# Shaping a minibinder for a molybdate transport regulator

Our target is the bacterial molybdate transport system regulatory protein.

Target sequence: MGKDRFTMRLHLWLEGDGGVVFGPGRAQLLAKVQECGSLRKAAEELGMSYRAAWGKIKKTEELIGKPLLEQSGTRKDGYSLTAFGRRLLESYTEWFRYVEKVSLEKARELFPWDIKPFE

Starting binder: GKLTDEESEAIVARLDKLYSLYQKAVREKNVKDARKYRNEYIKLAKFAYKNASPEWVAILKGFYAMMD

Computed backbone of the complex, before any changes:
Amino acid sequence: MGKDRFTMRLHLWLEGDGGVVFGPGRAQLLAKVQECGSLRKAAEELGMSYRAAWGKIKKTEELIGKPLLEQSGTRKDGYSLTAFGRRLLESYTEWFRYVEKVSLEKARELFPWDIKPFE
Amino acid sequence: GKLTDEESEAIVARLDKLYSLYQKAVREKNVKDARKYRNEYIKLAKFAYKNASPEWVAILKGFYAMMD
Repeated sequence: MGKDRFTMRLHLWLEGDGGVVFGPGRAQLLAKVQECGSLRKAAEELGMSYRAAWGKIKKTEELIGKPLLEQSGTRKDGYSLTAFGRRLLESYTEWFRYVEKVSLEKARELFPWDIKPFE
Repeated sequence: GKLTDEESEAIVARLDKLYSLYQKAVREKNVKDARKYRNEYIKLAKFAYKNASPEWVAILKGFYAMMD
């Protein structure tokens, strides 16, 4: 009985009338842009075309009404996060960590099994 | 037609495998593999979400949101 080990799975995203507004994929993209300073490099490392990466960012910007990226440096593909984009990424990251923590604690309280987070 | 429970479960198992391969490719900066596994993941997740039975819609959209 108590030897079963299960993994808690958690998916967390914000959705609006037009579909996904912001979730793990968009958060990953913003984090990579912040790391690289380049939307083109970030897209490449994440296995997507520059056009696809741009389209995803623009879709979120349209749904929330605020820019997430601003041009940085002298290169056409040099981008950094806007203040709002940085705060959105930080807020989502904090939200996910909090929900994961409390969900795991409650699951271990309610279920008799050994429950682990999904990475 | 709408996916059966068995088909949806099989798709989730494959999405999990593809995601694991994708994460490994990204960590290793293997751009070709990252692109391959991401494309396969998104194609499969989108197909599954579009054909989901009512009780699977939210679950499969969650998998799609992992990459979208």

Every structure here is a computed model, and every binding outcome is a prediction rather than a measurement.

## The target's loop residues and the Leu46 patch

We begin with three substitutions: D16E, K61R and D68H. The binder's Asp16, Lys61 and Asp68 form salt bridges with the target's Arg9, Glu15, and Arg26 and Lys56, respectively. This design ranks far lower than the starting binder, our current lead. It has no reliable pose, and although losing the acidic side chain at 68 is a plausible cause, we cannot separate the three.

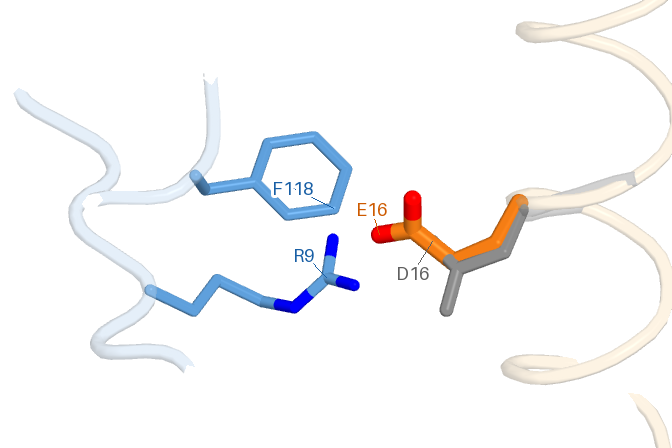
D16E, overlaid on the earlier pose, with the old side chain gray, the new one orange, and target Arg9 and Phe118 blue. Here and below, any dashes link polar atoms that lie close in one sampled model; some don't hold up in repeat predictions, and the text doesn't count them.

Next, F63P replaces a ring in the binder's third helix that rests against target Arg9 and His11. The result is a predicted loss, with the binder's placement uncertain. Proline probably disturbs the helix while also removing that packing.

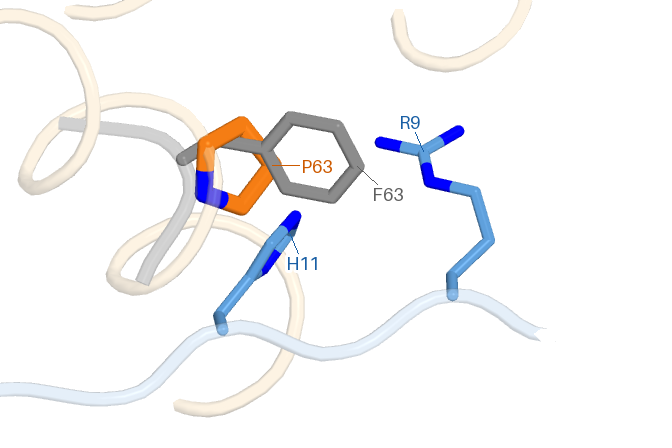
F63P beside target Arg9 and His11.

Now take V26W, A58V and A65M. Binder Val26 sits against target Leu46, while Ala58 grazes target Trp13 and Ala65 leans on it. Together they are computed to be strongly unfavorable. No clear pose emerges; all three side chains grow, so crowding may be responsible.

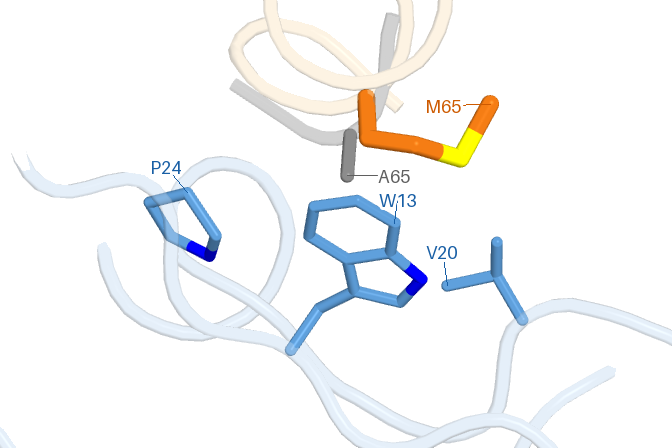
A65M with target Trp13, Val20 and Pro24.

What about V26E, A34E and M67G? Val26 covers target Leu46, Ala34 brushes target Glu45 and Gly47, and Met67 just reaches target Gly25 and Lys56. We get a large predicted loss and no dependable pose. New acids near Glu45 may be repelled, and glycine may loosen the third helix.

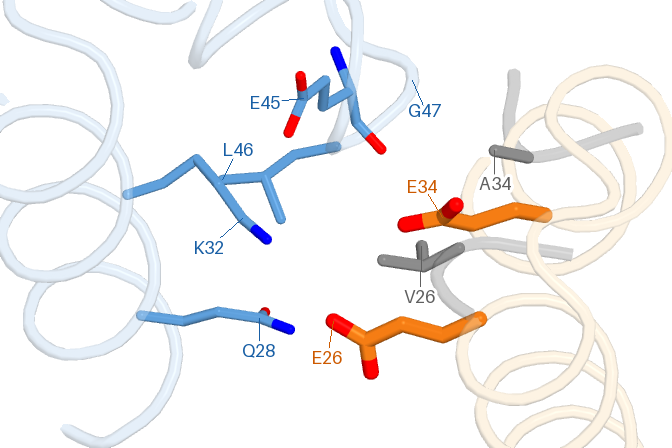
V26E and A34E with target Gln28, Lys32, Glu45, Leu46 and Gly47.

V31N changes a valine in the binder's second helix that touches target Glu44. The ranking hardly moves, so we keep valine. Asparagine retains the contact and adds a hydrogen bond to Glu44, which perhaps only repays the cost of shedding water.

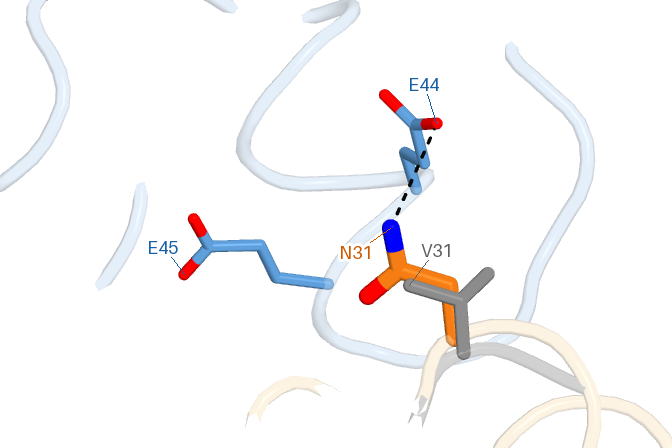
V31N near target Glu44 and Glu45.

In the first helix, D16L replaces the aspartate paired with target Arg9. This design ranks level with the current lead and is set aside. Leucine lies against Arg9, binder Phe63 loses that contact, and binder Lys29 settles against target Glu45. Apparently packing can stand in for this salt bridge.

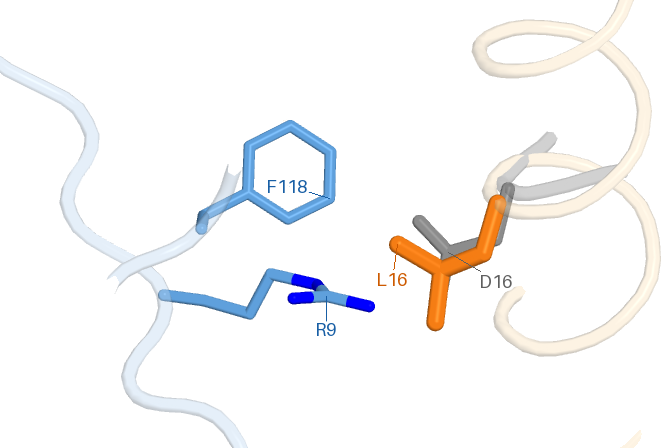
D16L with target Arg9 and Phe118.

A34W puts tryptophan in the second helix, where alanine skims target Glu45 and Gly47. It is computed to be unfavorable. We have no trustworthy pose, but the space probably cannot hold so large a ring.

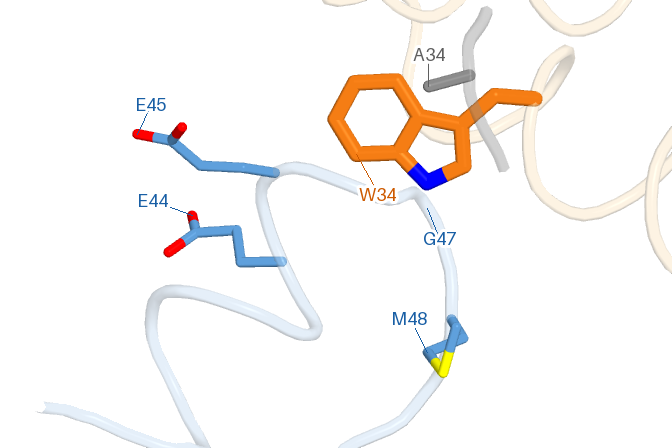
A34W beside target Glu44, Glu45, Gly47 and Met48.

## Around the binder's third helix and tail

G62N adds a side chain where glycine lightly meets target His11 and Trp13. The prediction is essentially unchanged, and glycine stays. Asparagine contacts both, and its backbone hydrogen-bonds to His11. Binder Gln23 and Lys29 also gain contacts, but Met66 leaves target Pro24, so the changes may cancel.

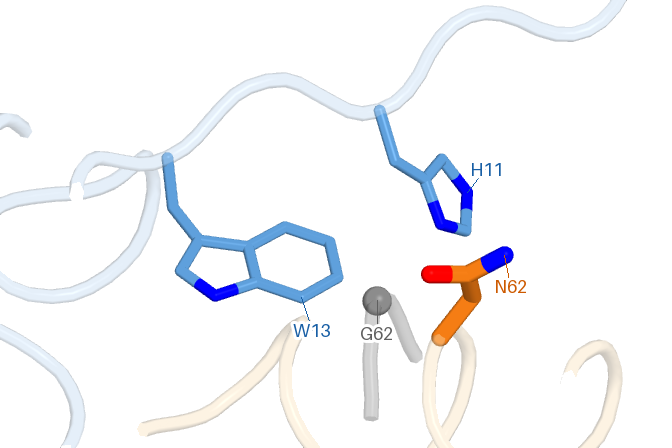
G62N with target His11 and Trp13.

Consider K29F with F63A. Lys29, in a binder loop, pairs with target Glu45, and Phe63 lies across target Arg9 and His11. The design ranks lower, with its pose unresolved. Removing either the charge or the ring at 63 could account for that.

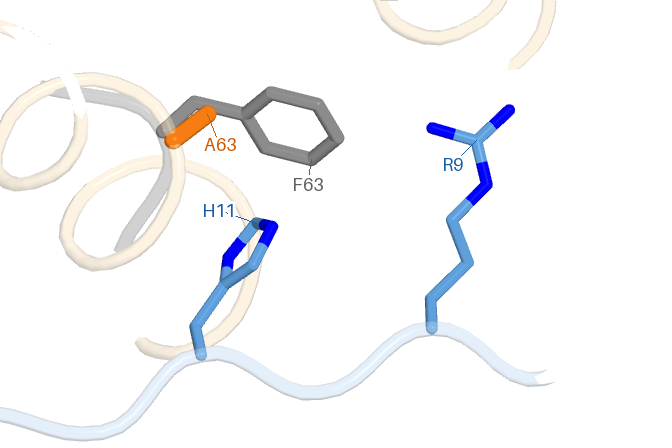
F63A beside target Arg9 and His11.

D33N, M66Q and D68S come together. Binder Asp33 has no regular partner. Met66 touches target His11 and Pro24 and bonds to the Gly25 backbone, while Asp68 holds target Arg26 and Lys56. The predicted loss is large. Without a settled pose, we can only suspect the loss of nonpolar packing and the tail's salt bridges.

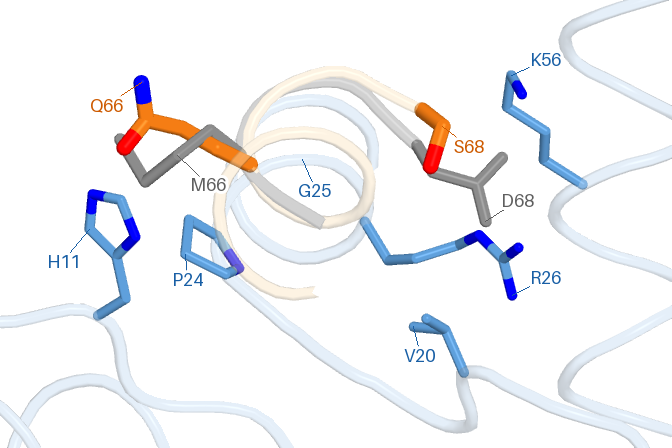
D68S and M66Q on the earlier pose, with target His11, Pro24, Gly25, Arg26 and Lys56.

Then we have R38W, A65S and M66S. Binder Arg38 lies on target Gly47 and Met48, near the like charge of Lys56. Ala65 meets target Trp13, and Met66 meets target His11 and Pro24. This combination ranks far lower and cannot be placed reliably. The serines may cover nonpolar surface poorly, or the tryptophan may not fit.

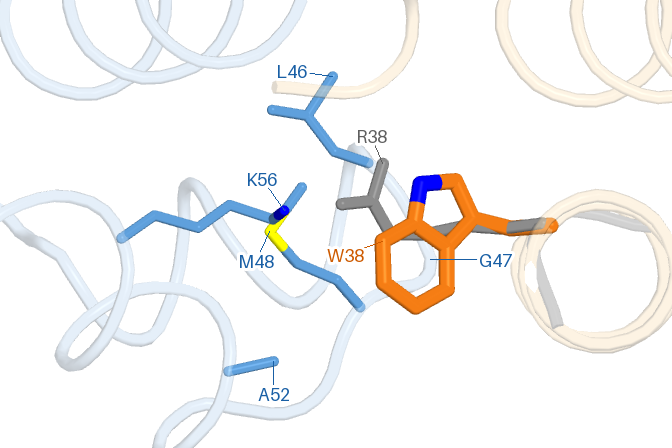
R38W among target Leu46, Gly47, Met48, Ala52 and Lys56.

V31R and G62A alter the valine against target Glu44 and the glycine beside target His11 and Trp13. The pair is computed to be strongly unfavorable, leaving no convincing pose. Both positions tolerate asparagine, and the contacts do not explain the difference.

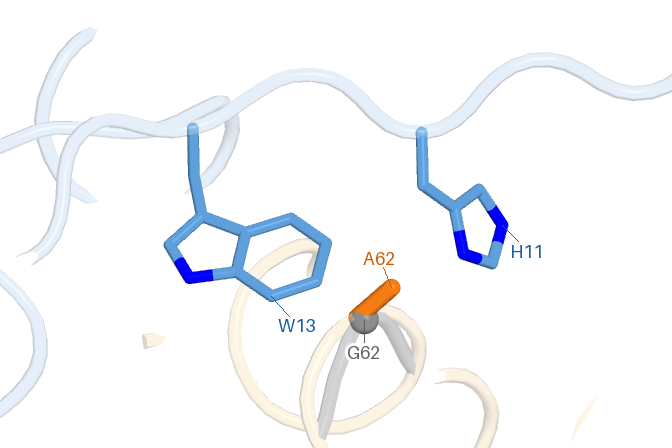
G62A on the earlier pose, near target His11 and Trp13.

F63Y adds a hydroxyl to the ring that meets target Arg9 and His11. Here we see a predicted gain, and this becomes the current lead. Tyr63 hydrogen-bonds to Arg9 and engages His11 through packing and a backbone hydrogen bond. Elsewhere, binder Lys29 gains packing with target Glu45, and Asp68 loses a backbone bond to target Arg26. Keeping the ring while adding polar contacts probably helps.

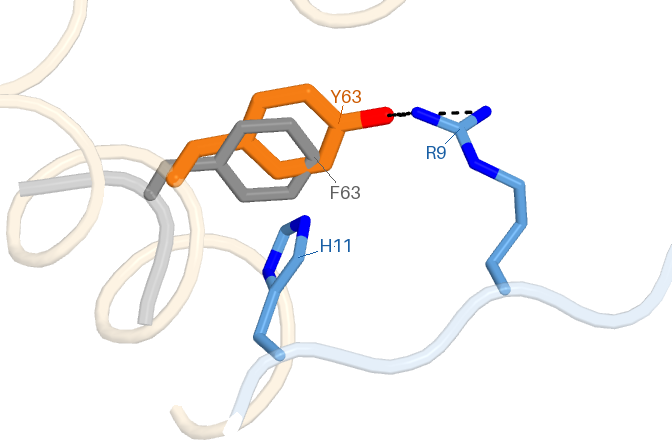
F63Y with target Arg9 and His11.

## Across the target's Leu46 and Trp13 patches

With Tyr63 in place, we try K29E, R38E and A65R. The old residues touch the target at Glu45, at Gly47 and Met48, and at Trp13, respectively. A large predicted loss follows, and the pose is uncertain. Binder Glu29 may repel Glu45, and arginine may be too long or too polar beside Trp13.

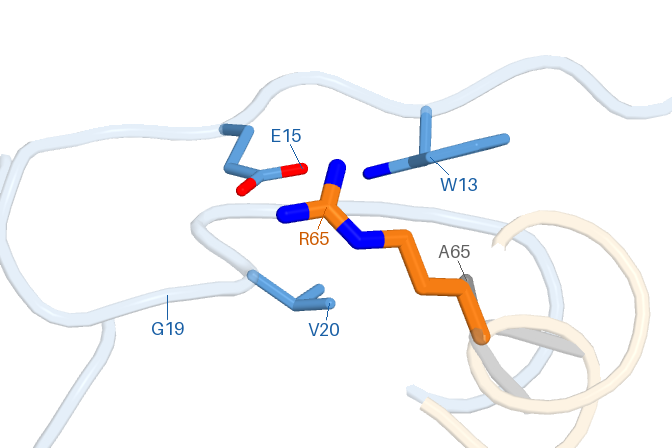
A65R on the earlier pose, with target Trp13, Glu15, Gly19 and Val20.

D16N and Y22E both fall in the first helix. Asp16 pairs with target Arg9, while Tyr22 rests on target Leu46 and hydrogen-bonds to its backbone. The design ranks far lower, without a defined pose. Since position 16 accepts leucine, trading the ring at 22 for an acid is the likelier cause.

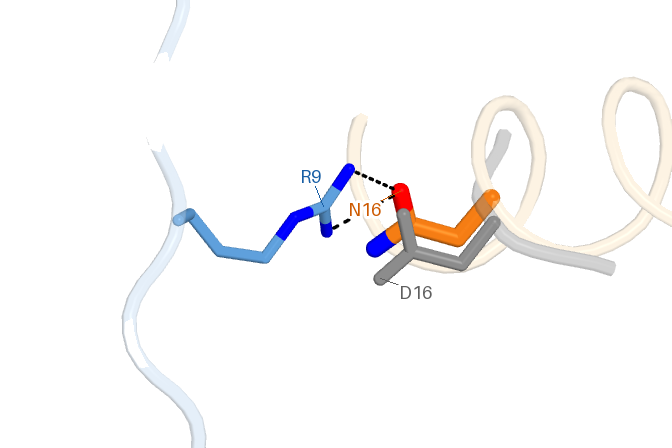
D16N beside target Arg9.

Now Y22W and A65V change that same tyrosine on target Leu46 and the alanine on target Trp13. The pair is computed to be favorable and joins the current lead. Trp22 keeps the Leu46 interactions and reaches target Gln28. Val65 spans target Trp13, Val20 and Pro24, with a backbone bond to Gly25. Binder Tyr19 and Arg38 gain hydrogen bonds to Gln28 and the Leu46 backbone, respectively, and Arg38 no longer sits close to target Lys56, though Tyr63 loses its backbone bond to target His11. Fuller packing is a plausible reason, but neither substitution can take sole credit.

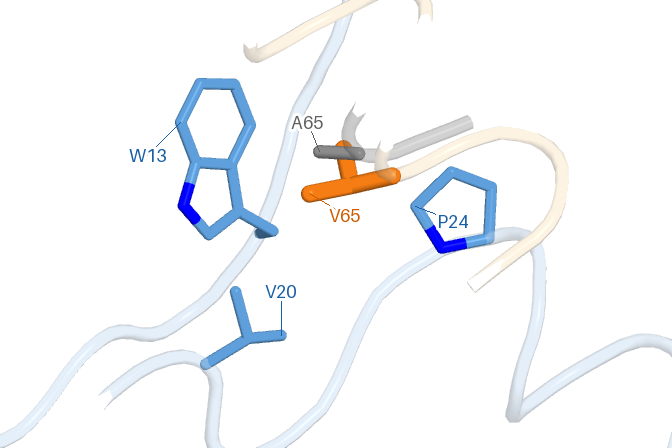
A65V with target Trp13, Val20 and Pro24.

Y63F removes the hydroxyl from a tyrosine that bonds to target Arg9 and touches both it and His11. The computed effect is about neutral, so tyrosine stays. Phenylalanine preserves the packing, suggesting that in this background the ring matters more than the hydrogen bond.

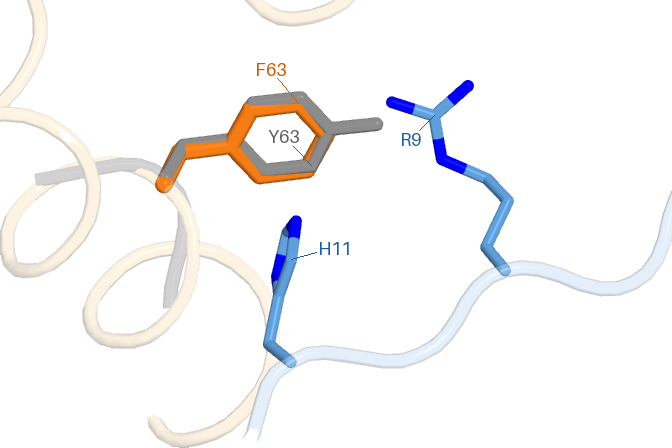
Y63F beside target Arg9 and His11.

Next come E9T, K61Q and Y64V. Binder Glu9 and Tyr64 have no lasting target contact, while Lys61 lies on target Trp13 and pairs with Glu15. This design ranks higher, and all three are carried forward. Gln61 keeps the Trp13 contact without the salt bridge, Thr9 and Val64 remain unengaged, and Val65 lets go of target Val20 and Gly25. These contacts do not explain the gain.

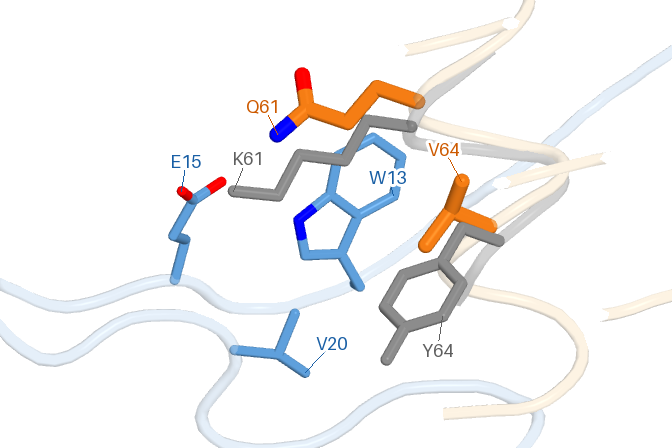
K61Q and Y64V with target Trp13, Glu15 and Val20.

R35F and R38G replace two arginines in the second helix. Both touch target Gly47, and Arg38 also meets target Met48 and bonds to the Leu46 backbone. The outcome is a predicted loss. Phe35 spreads over target Glu44, Gly47 and Met48, but Gly38 makes no steady contact. Binder Val65 and Met66 gain contacts, while Asp68 loses a backbone bond. Giving up Arg38 for a helix-weakening glycine may outweigh the additions.

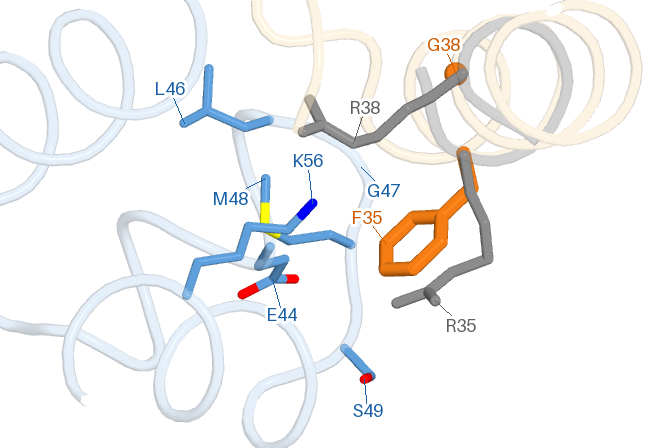
R35F and R38G with target Glu44, Leu46, Gly47 and Met48.

## The whole interface

The best design carries E9T, Y22W, K61Q, F63Y, Y64V and A65V. It ranks far higher than the start, and its interface is confidently predicted.

Its sequence is: GKLTDEESTAIVARLDKLYSLWQKAVREKNVKDARKYRNEYIKLAKFAYKNASPEWVAILQGYVVMMD

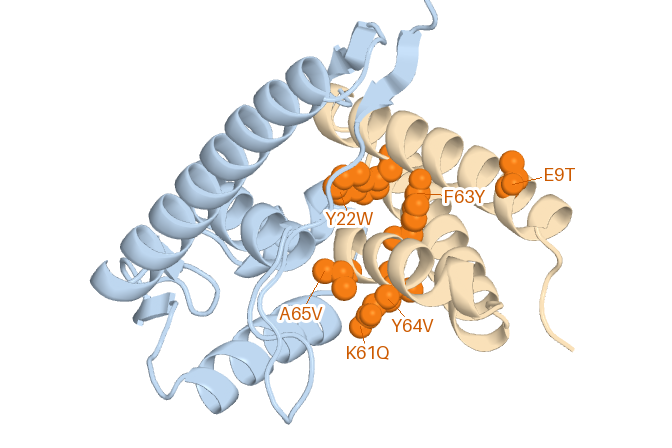
The final complex, with the target pale blue, the binder pale orange, and side chains that differ from the start as orange spheres.

So what does this target want? Around its Leu46, the predictions favor a binder with a large aromatic at 22, valine at 26, and arginine at 38 reaching the target backbone. Across its Arg9, His11, Trp13 and Pro24, they favor an aromatic at 63, a compact nonpolar residue at 65, and methionine at 66. They also favor keeping aspartate at 68, opposite target Arg26 and Lys56. Apart from position 63, these preferences rest on combined substitutions, so we hold them loosely.

The salt bridges from binder positions 16 and 61 look dispensable. The predictions disfavor proline at 63 and tryptophan at 34 and, more tentatively, acids facing the target's Glu45 and Leu46, long or polar residues at 65, and polar replacements for the binder's Met66.